User: The target is a heavy-metal-associated domain-containing protein from Verrucomicrobiota, or possibly one domain of it.

Its sequence: MMIEIEVYAPGLRAESRLLELRGQMDLIPQVRYKVDTHHELVYFELDEPTEVSMKDVMEVFTNIGLQPRLVGQVPEELV

The starting nanobody: QVQLQESGGGLVQAGGSLRLSCAVSGITISRFVMYWYRQAPGKQRELVAIINPAGDTEYADSAKGRFTISRDNTKNTVYLQMDNLKPEDTAVYYCNAKTRRENYWGQGTQVTVSS

The two are predicted to dock like this:
Amino acid sequence: MMIEIEVYAPGLRAESRLLELRGQMDLIPQVRYKVDTHHELVYFELDEPTEVSMKDVMEVFTNIGLQPRLVGQVPEELV
Amino acid sequence: QVQLQESGGGLVQAGGSLRLSCAVSGITISRFVMYWYRQAPGKQRELVAIINPAGDTEYADSAKGRFTISRDNTKNTVYLQMDNLKPEDTAVYYCNAKTRRENYWGQGTQVTVSS
């Protein structure tokens, strides 16, 4: 089963932020992601079962100094 | 107490090379993403290079082809080899170690490139 999360991260399109995002995602290599640089969105895909929490996903952005906003609802599998 | 100690900075003529070292104590760098940043006077600090625990690297456009980040987990040390240096590379260079919960900075080492 696949869990999908979409996060809006204003400021992400800057080169240094994109590289820092990659560094953060390397710490959770089991999580797939795609970046929409133009709209500053990141799409995450997690396979259930997962050890990755919603907090872990959002910390990817706060750890690099961004203020992320979840698009939509928190998936029930991650509550 | 965690300490990141940068060294290897100095004055160099344009076209020259320097190798920066970041010796780390108090933690084992093997699980950290290691970064080099730099900050020139009057400018914001900018990312230069990243190396992850697996040894994969990423570079800012300004550094690609000239700079090489590497790590030696047995010496608990990260390096930045800087070749073909330009006056625009003049800055204080900082080592940074991050995990999901930990973030440590060095004090920086000055690199000055004269024309």

Where is the site?

Reply: It takes in the target's helical Glu15, Leu19, Glu20, Arg22, Gly23, Gln24, Asp26, Leu27 and Asp56, plus loop residues Ile28, Gln30, Glu51 and Val52. All structures and binding effects here are computed, not measured. Nanobody numbering is sequential, and each candidate is made from and compared with the incumbent, the best design so far.

User: What does Tyr35His/Lys98Thr do to the nanobody's CDR1 and CDR3?

Reply: The starting design has no reliable placement on the target, so neither original residue has known partners. The candidate is a poorer predicted binder. Its placement is uncertain too, and neither substitution can be blamed individually.

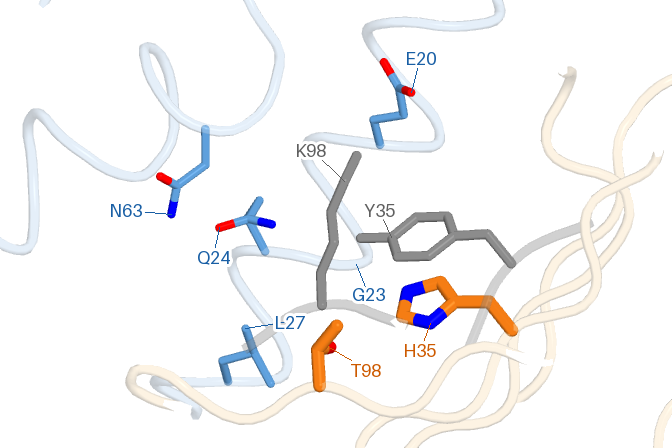
Tyr35His/Lys98Thr with target Glu20, Gly23, Gln24 and Leu27; old side chains are gray, new ones orange and target residues blue. Each close-up shows one of several predicted models, with close polar atoms joined by dashes; the description keeps to bonds found in a majority of the models.

User: And Tyr35Leu/Glu58Gln, in CDR1 and CDR2?

Reply: Again, the old contacts are unknown. The calculation disfavors the pair. It removes an aromatic ring and a negative charge together, and without a dependable pose, either could be responsible.

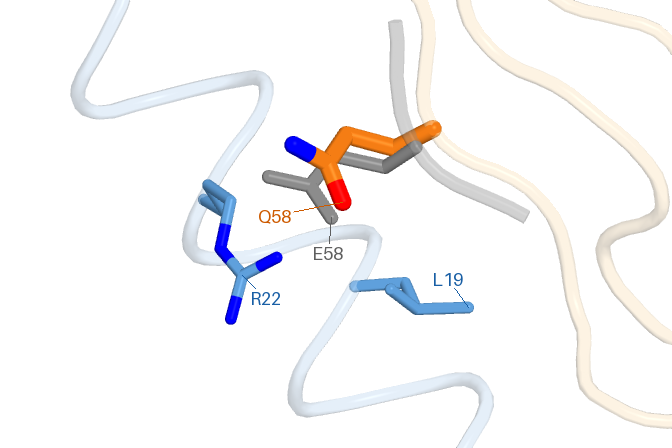
Glu58Gln with target Leu19 and Arg22.

User: What about Tyr59Arg in CDR2?

Reply: Tyr59 has no established partner. Predicted binding is essentially unchanged, so the starting design stays. Exchanging the ring for a positive charge leaves the pose unresolved.

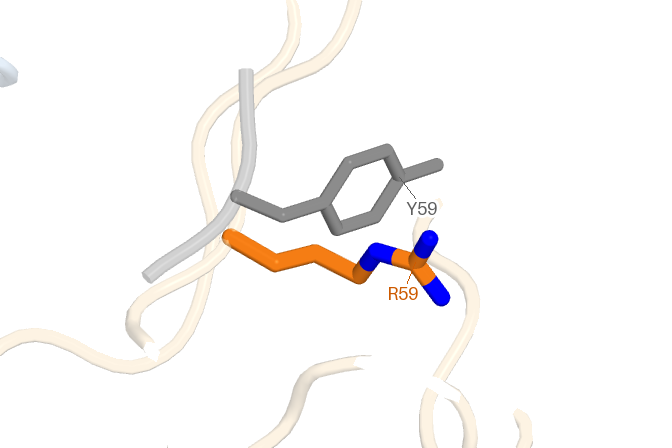
Tyr59Arg, with no target residue close enough to draw.

User: How does Val33Thr in CDR1 fare?

Reply: Val33's contacts cannot yet be assigned. This is a predicted loss, still with no trustworthy pose. Threonine keeps valine's shape but swaps a methyl for a hydroxyl, so the position may prefer a nonpolar group.

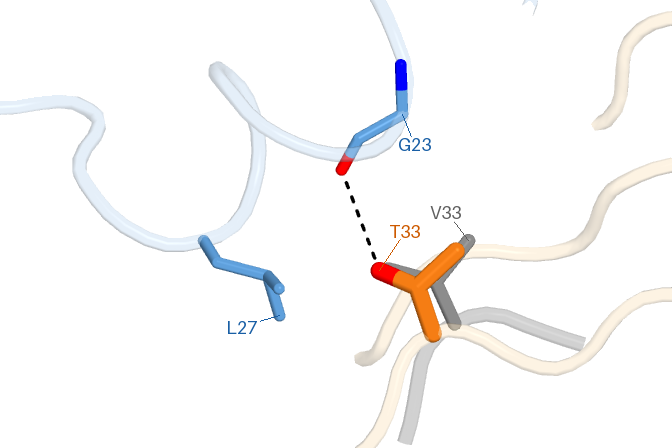
Val33Thr with target Gly23 and Leu27.

User: What happens with Ile50Phe in CDR2?

Reply: Ile50 likewise has no defined contacts. The candidate brings a predicted gain and becomes the incumbent. A credible pose emerges, with Phe50 against the target's Leu19, Arg22 and Gly23. Glycine has no side chain, so it probably leaves a shallow space on the helix that a broad ring covers better than isoleucine.

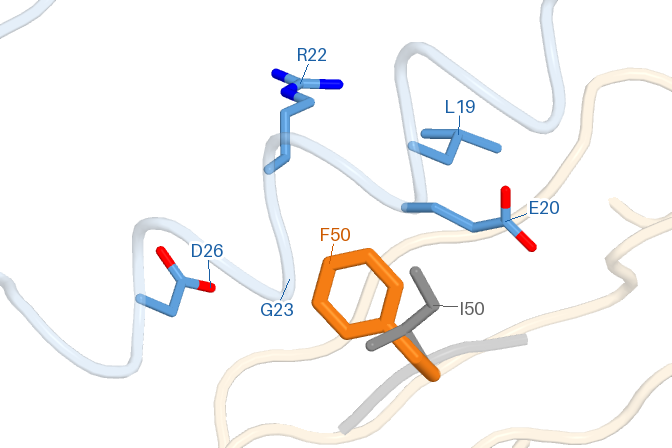
Ile50Phe with target Leu19, Glu20, Arg22, Gly23 and Asp26.

User: And Glu58Phe?

Reply: In the incumbent, Glu58 forms a salt bridge with the target's Arg22. The result is a large predicted loss. The pose becomes uncertain again, perhaps because a rigid, bulky ring fits poorly where a flexible side chain meets the arginine.

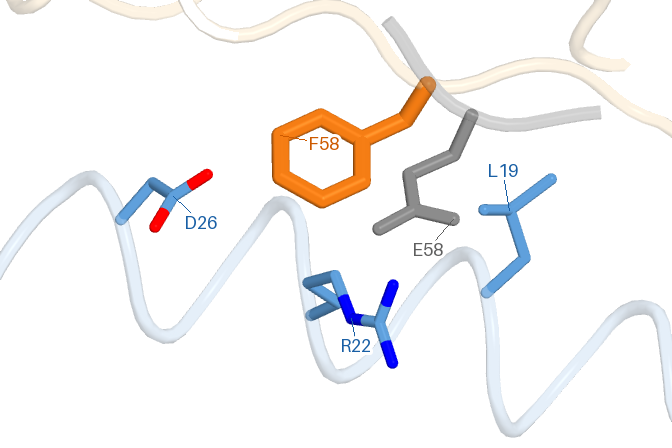
Glu58Phe with target Leu19, Arg22 and Asp26.

User: What does Thr57Ser/Tyr59Arg do in CDR2?

Reply: Thr57 makes no lasting contact, and Tyr59 only grazes the target's Leu19. The calculation favors this pair, and both substitutions carry forward. Ser57 still has no steady partner and Arg59 remains marginal, but Glu58 between them now also rests against Leu19. A small backbone adjustment could be responsible. Tyr59Arg was neutral alone, but in a different background, so the credit cannot be divided.

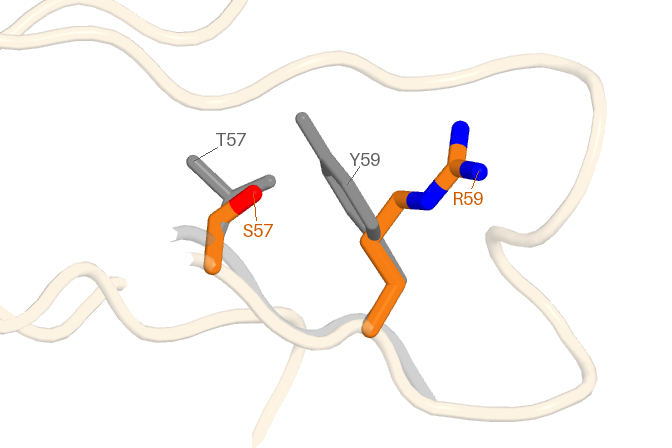
Thr57Ser/Tyr59Arg, with no target residue near enough to show.

User: What about Asn52Leu, also in CDR2?

Reply: Asn52 lies against the target's Asp26 and hydrogen-bonds to it. The candidate is a much poorer predicted binder. It has no reliable pose, plausibly because leucine is similar in size but offers the carboxylate no hydrogen-bond donor.

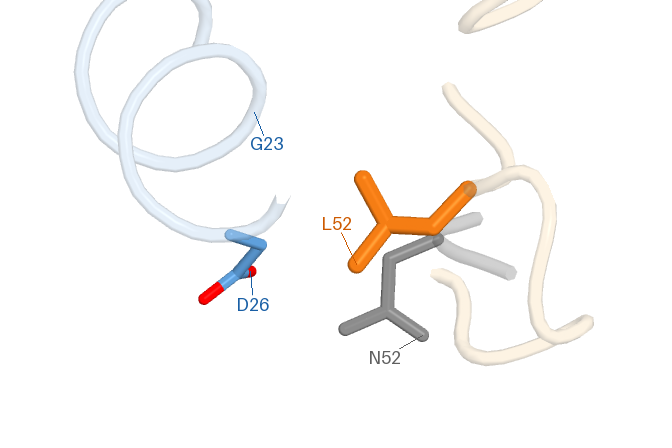
Asn52Leu with target Gly23 and Asp26.

User: How does Glu58Asp compare?

Reply: Glu58 contacts the target's Leu19 and Arg22, forming a salt bridge with the latter. The calculation strongly disfavors the substitution. Asp58 keeps all those interactions, so the contacts do not explain the result. The shorter side chain may reach Arg22 only with strain.

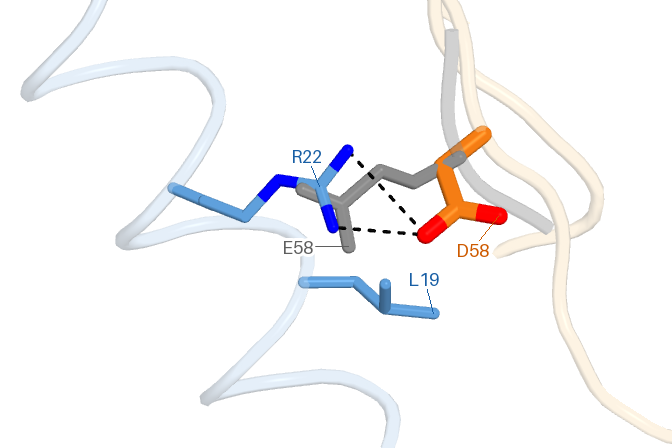
Glu58Asp with target Leu19 and Arg22.

User: And Tyr35Phe in CDR1?

Reply: Tyr35 rests against the target's Glu20. This is a large predicted gain, giving a new incumbent. Phe35 sits on Gly23 instead, and the interface rearranges. The nanobody's Val33 leaves Gly23 and gains Asp26, Leu47 meets Glu20, and Lys98 meets Leu27, while Tyr37 loses its packing and hydrogen bond with Glu20. Removing the hydroxyl probably lets the ring settle over the glycine without burying a polar group.

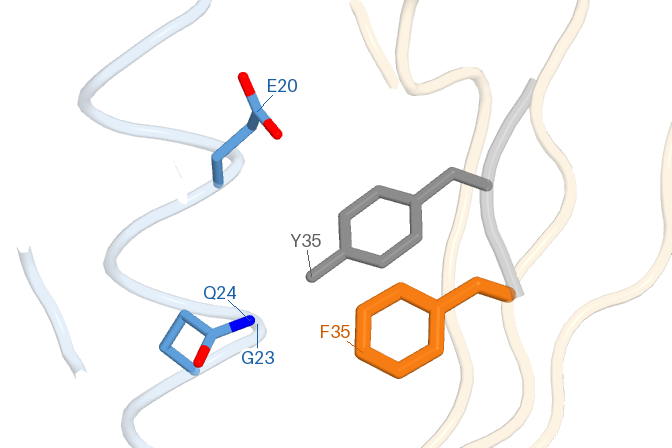
Tyr35Phe with target Glu20, Gly23 and Gln24.

User: What does Arg100Tyr do in CDR3?

Reply: Arg100 lies against the target's Ile28 and Asp56, with a salt bridge to Asp56. The candidate is a poorer predicted binder. Tyr100 keeps the packing and replaces the salt bridge with hydrogen bonds to Asp56 and the Glu51 backbone. The ring may fit awkwardly, or its hydroxyl may cost more to strip of water than those bonds repay.

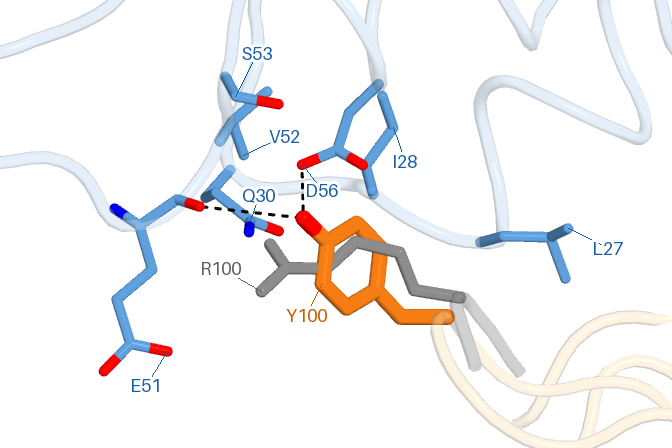
Arg100Tyr with target Ile28, Glu51 and Asp56 among the surrounding residues.

User: And Arg100Leu?

Reply: This replaces the same arginine, with its Ile28 packing and Asp56 salt bridge. Predicted binding holds about level, and the incumbent stays. Leu100 touches both target residues without any charge, suggesting that aliphatic packing can suffice and that lost charge alone does not explain the tyrosine result.

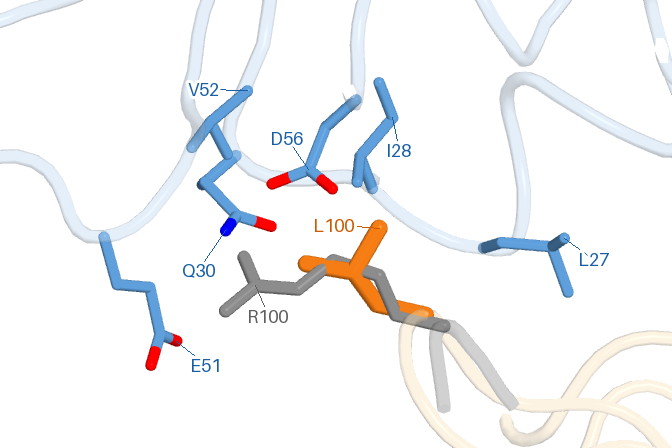
Arg100Leu with target Ile28, Asp56 and their neighbors.

User: What about Thr99Gly in CDR3?

Reply: Thr99 only brushes the target's Leu27. The substitution brings a large predicted loss. Gly99 is just as peripheral, but Lys98 loses Leu27 and Arg100 stops packing against Asp56, while Val33 returns to Gly23 and Tyr37 to Glu20. Threonine may hold the loop in a shape that flexible glycine cannot maintain.

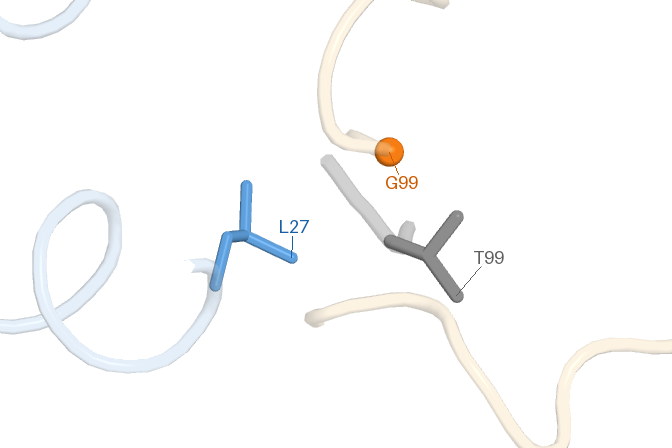
Thr99Gly with target Leu27.

User: How does Val33Ile/Phe50Gln fare?

Reply: Val33 contacts the target's Asp26 and Leu27, and Phe50 covers Leu19, Arg22 and Gly23. The pair is strongly disfavored by the calculation. No dependable pose remains. Losing the ring is a plausible cause, given the Ile50Phe result, but crowding by Ile33 cannot be excluded.

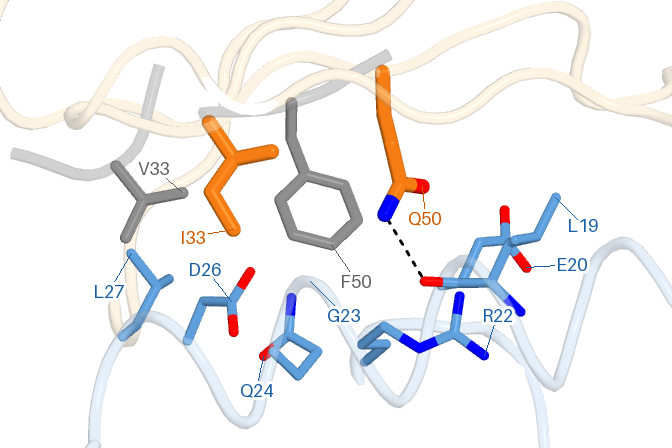
Val33Ile/Phe50Gln with target Leu19, Arg22, Gly23, Asp26 and Leu27.

User: And Glu58Met/Arg59Phe?

Reply: Glu58 leans on the target's Arg22 and forms a salt bridge with it, while Arg59 skims Leu19. There is no clear predicted change, so neither substitution is kept. Met58 still lies against Arg22, and Phe59 remains marginal. Elsewhere, Arg100 gives up packing against Asp56 and hydrogen-bonds to the Glu51 backbone. Considering aspartate and phenylalanine too, length and flexibility may matter more than charge at position 58, although Phe59 could be masking a cost.

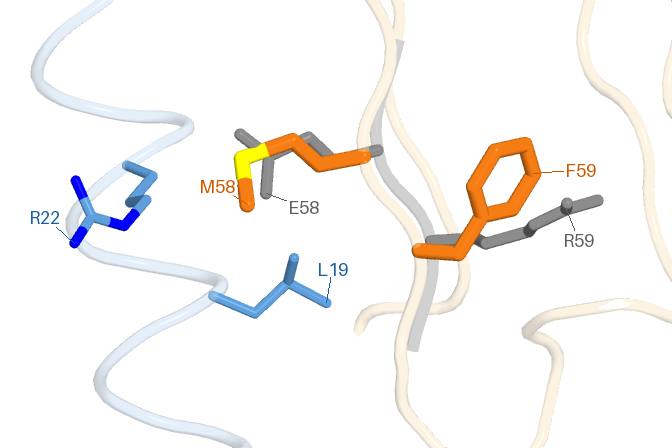
Glu58Met/Arg59Phe with target Leu19 and Arg22.

User: What happens with Thr99Tyr?

Reply: Thr99's only contact is its light touch on the target's Leu27. The candidate is a far poorer predicted binder. Tyr99 adds no real contact, and Arg100 loses its hold on Ile28 and Asp56, salt bridge included, while Tyr37 regains its hydrogen bond to Glu20. Since both glycine and tyrosine disturb neighboring contacts, threonine's compact, branched shape probably supports the loop.

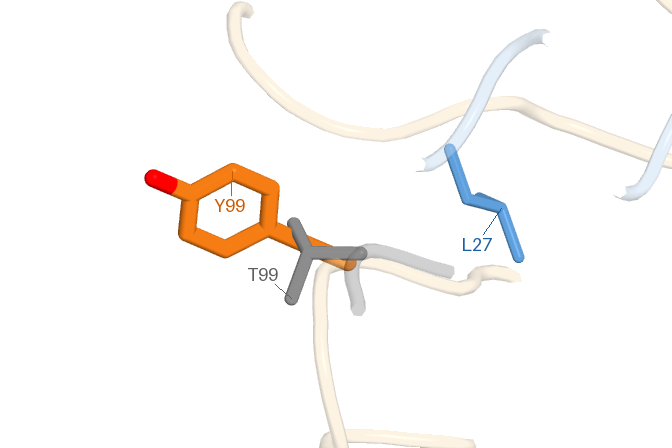
Thr99Tyr with target Leu27.

User: Which design is best overall?

Reply: The one carrying Tyr35Phe/Ile50Phe/Thr57Ser/Tyr59Arg. It is a far better predicted binder than the start, with a confidently modelled interface.

Its sequence: QVQLQESGGGLVQAGGSLRLSCAVSGITISRFVMFWYRQAPGKQRELVAFINPAGDSERADSAKGRFTISRDNTKNTVYLQMDNLKPEDTAVYYCNAKTRRENYWGQGTQVTVSS

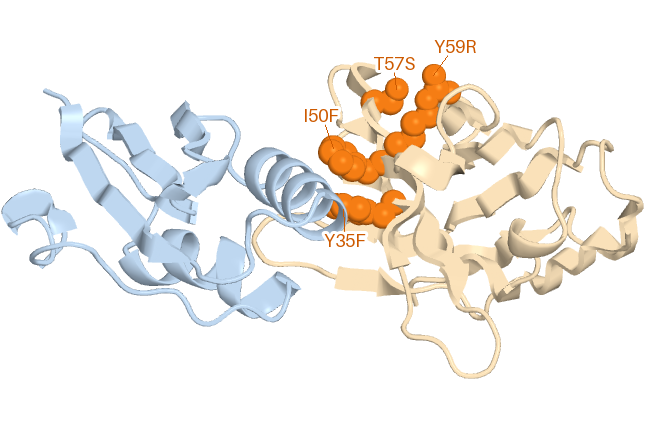
The final complex, with the target pale blue, the nanobody pale orange and side chains that differ from the start as orange spheres.

User: What does this target want from a binder?

Reply: The predictions favor nonpolar rings at nanobody positions 35 and 50, covering the target's helix around Gly23. Val33 and Lys98 flank them by contacting Leu27, and framework Leu47 meets Leu19 and Glu20. They also favor a hydrogen-bond donor at 52 for Asp26 and a long, flexible side chain at 58 for Arg22, with glutamate the best-supported choice.

In CDR3, the calculation prefers threonine at 99 and accepts arginine or leucine at 100, against the target's Ile28 and Asp56. Arg101 also forms a salt bridge with Asp56, and framework Asp61 sits near the like-charged Glu15 of the target, but neither position is tested.

The predictions argue against hydroxyls at 33 and 35, leucine at 52, aspartate or phenylalanine at 58, glycine or tyrosine at 99, and tyrosine at 100. Position 99 shows that even a residue making little contact can matter greatly to predicted binding.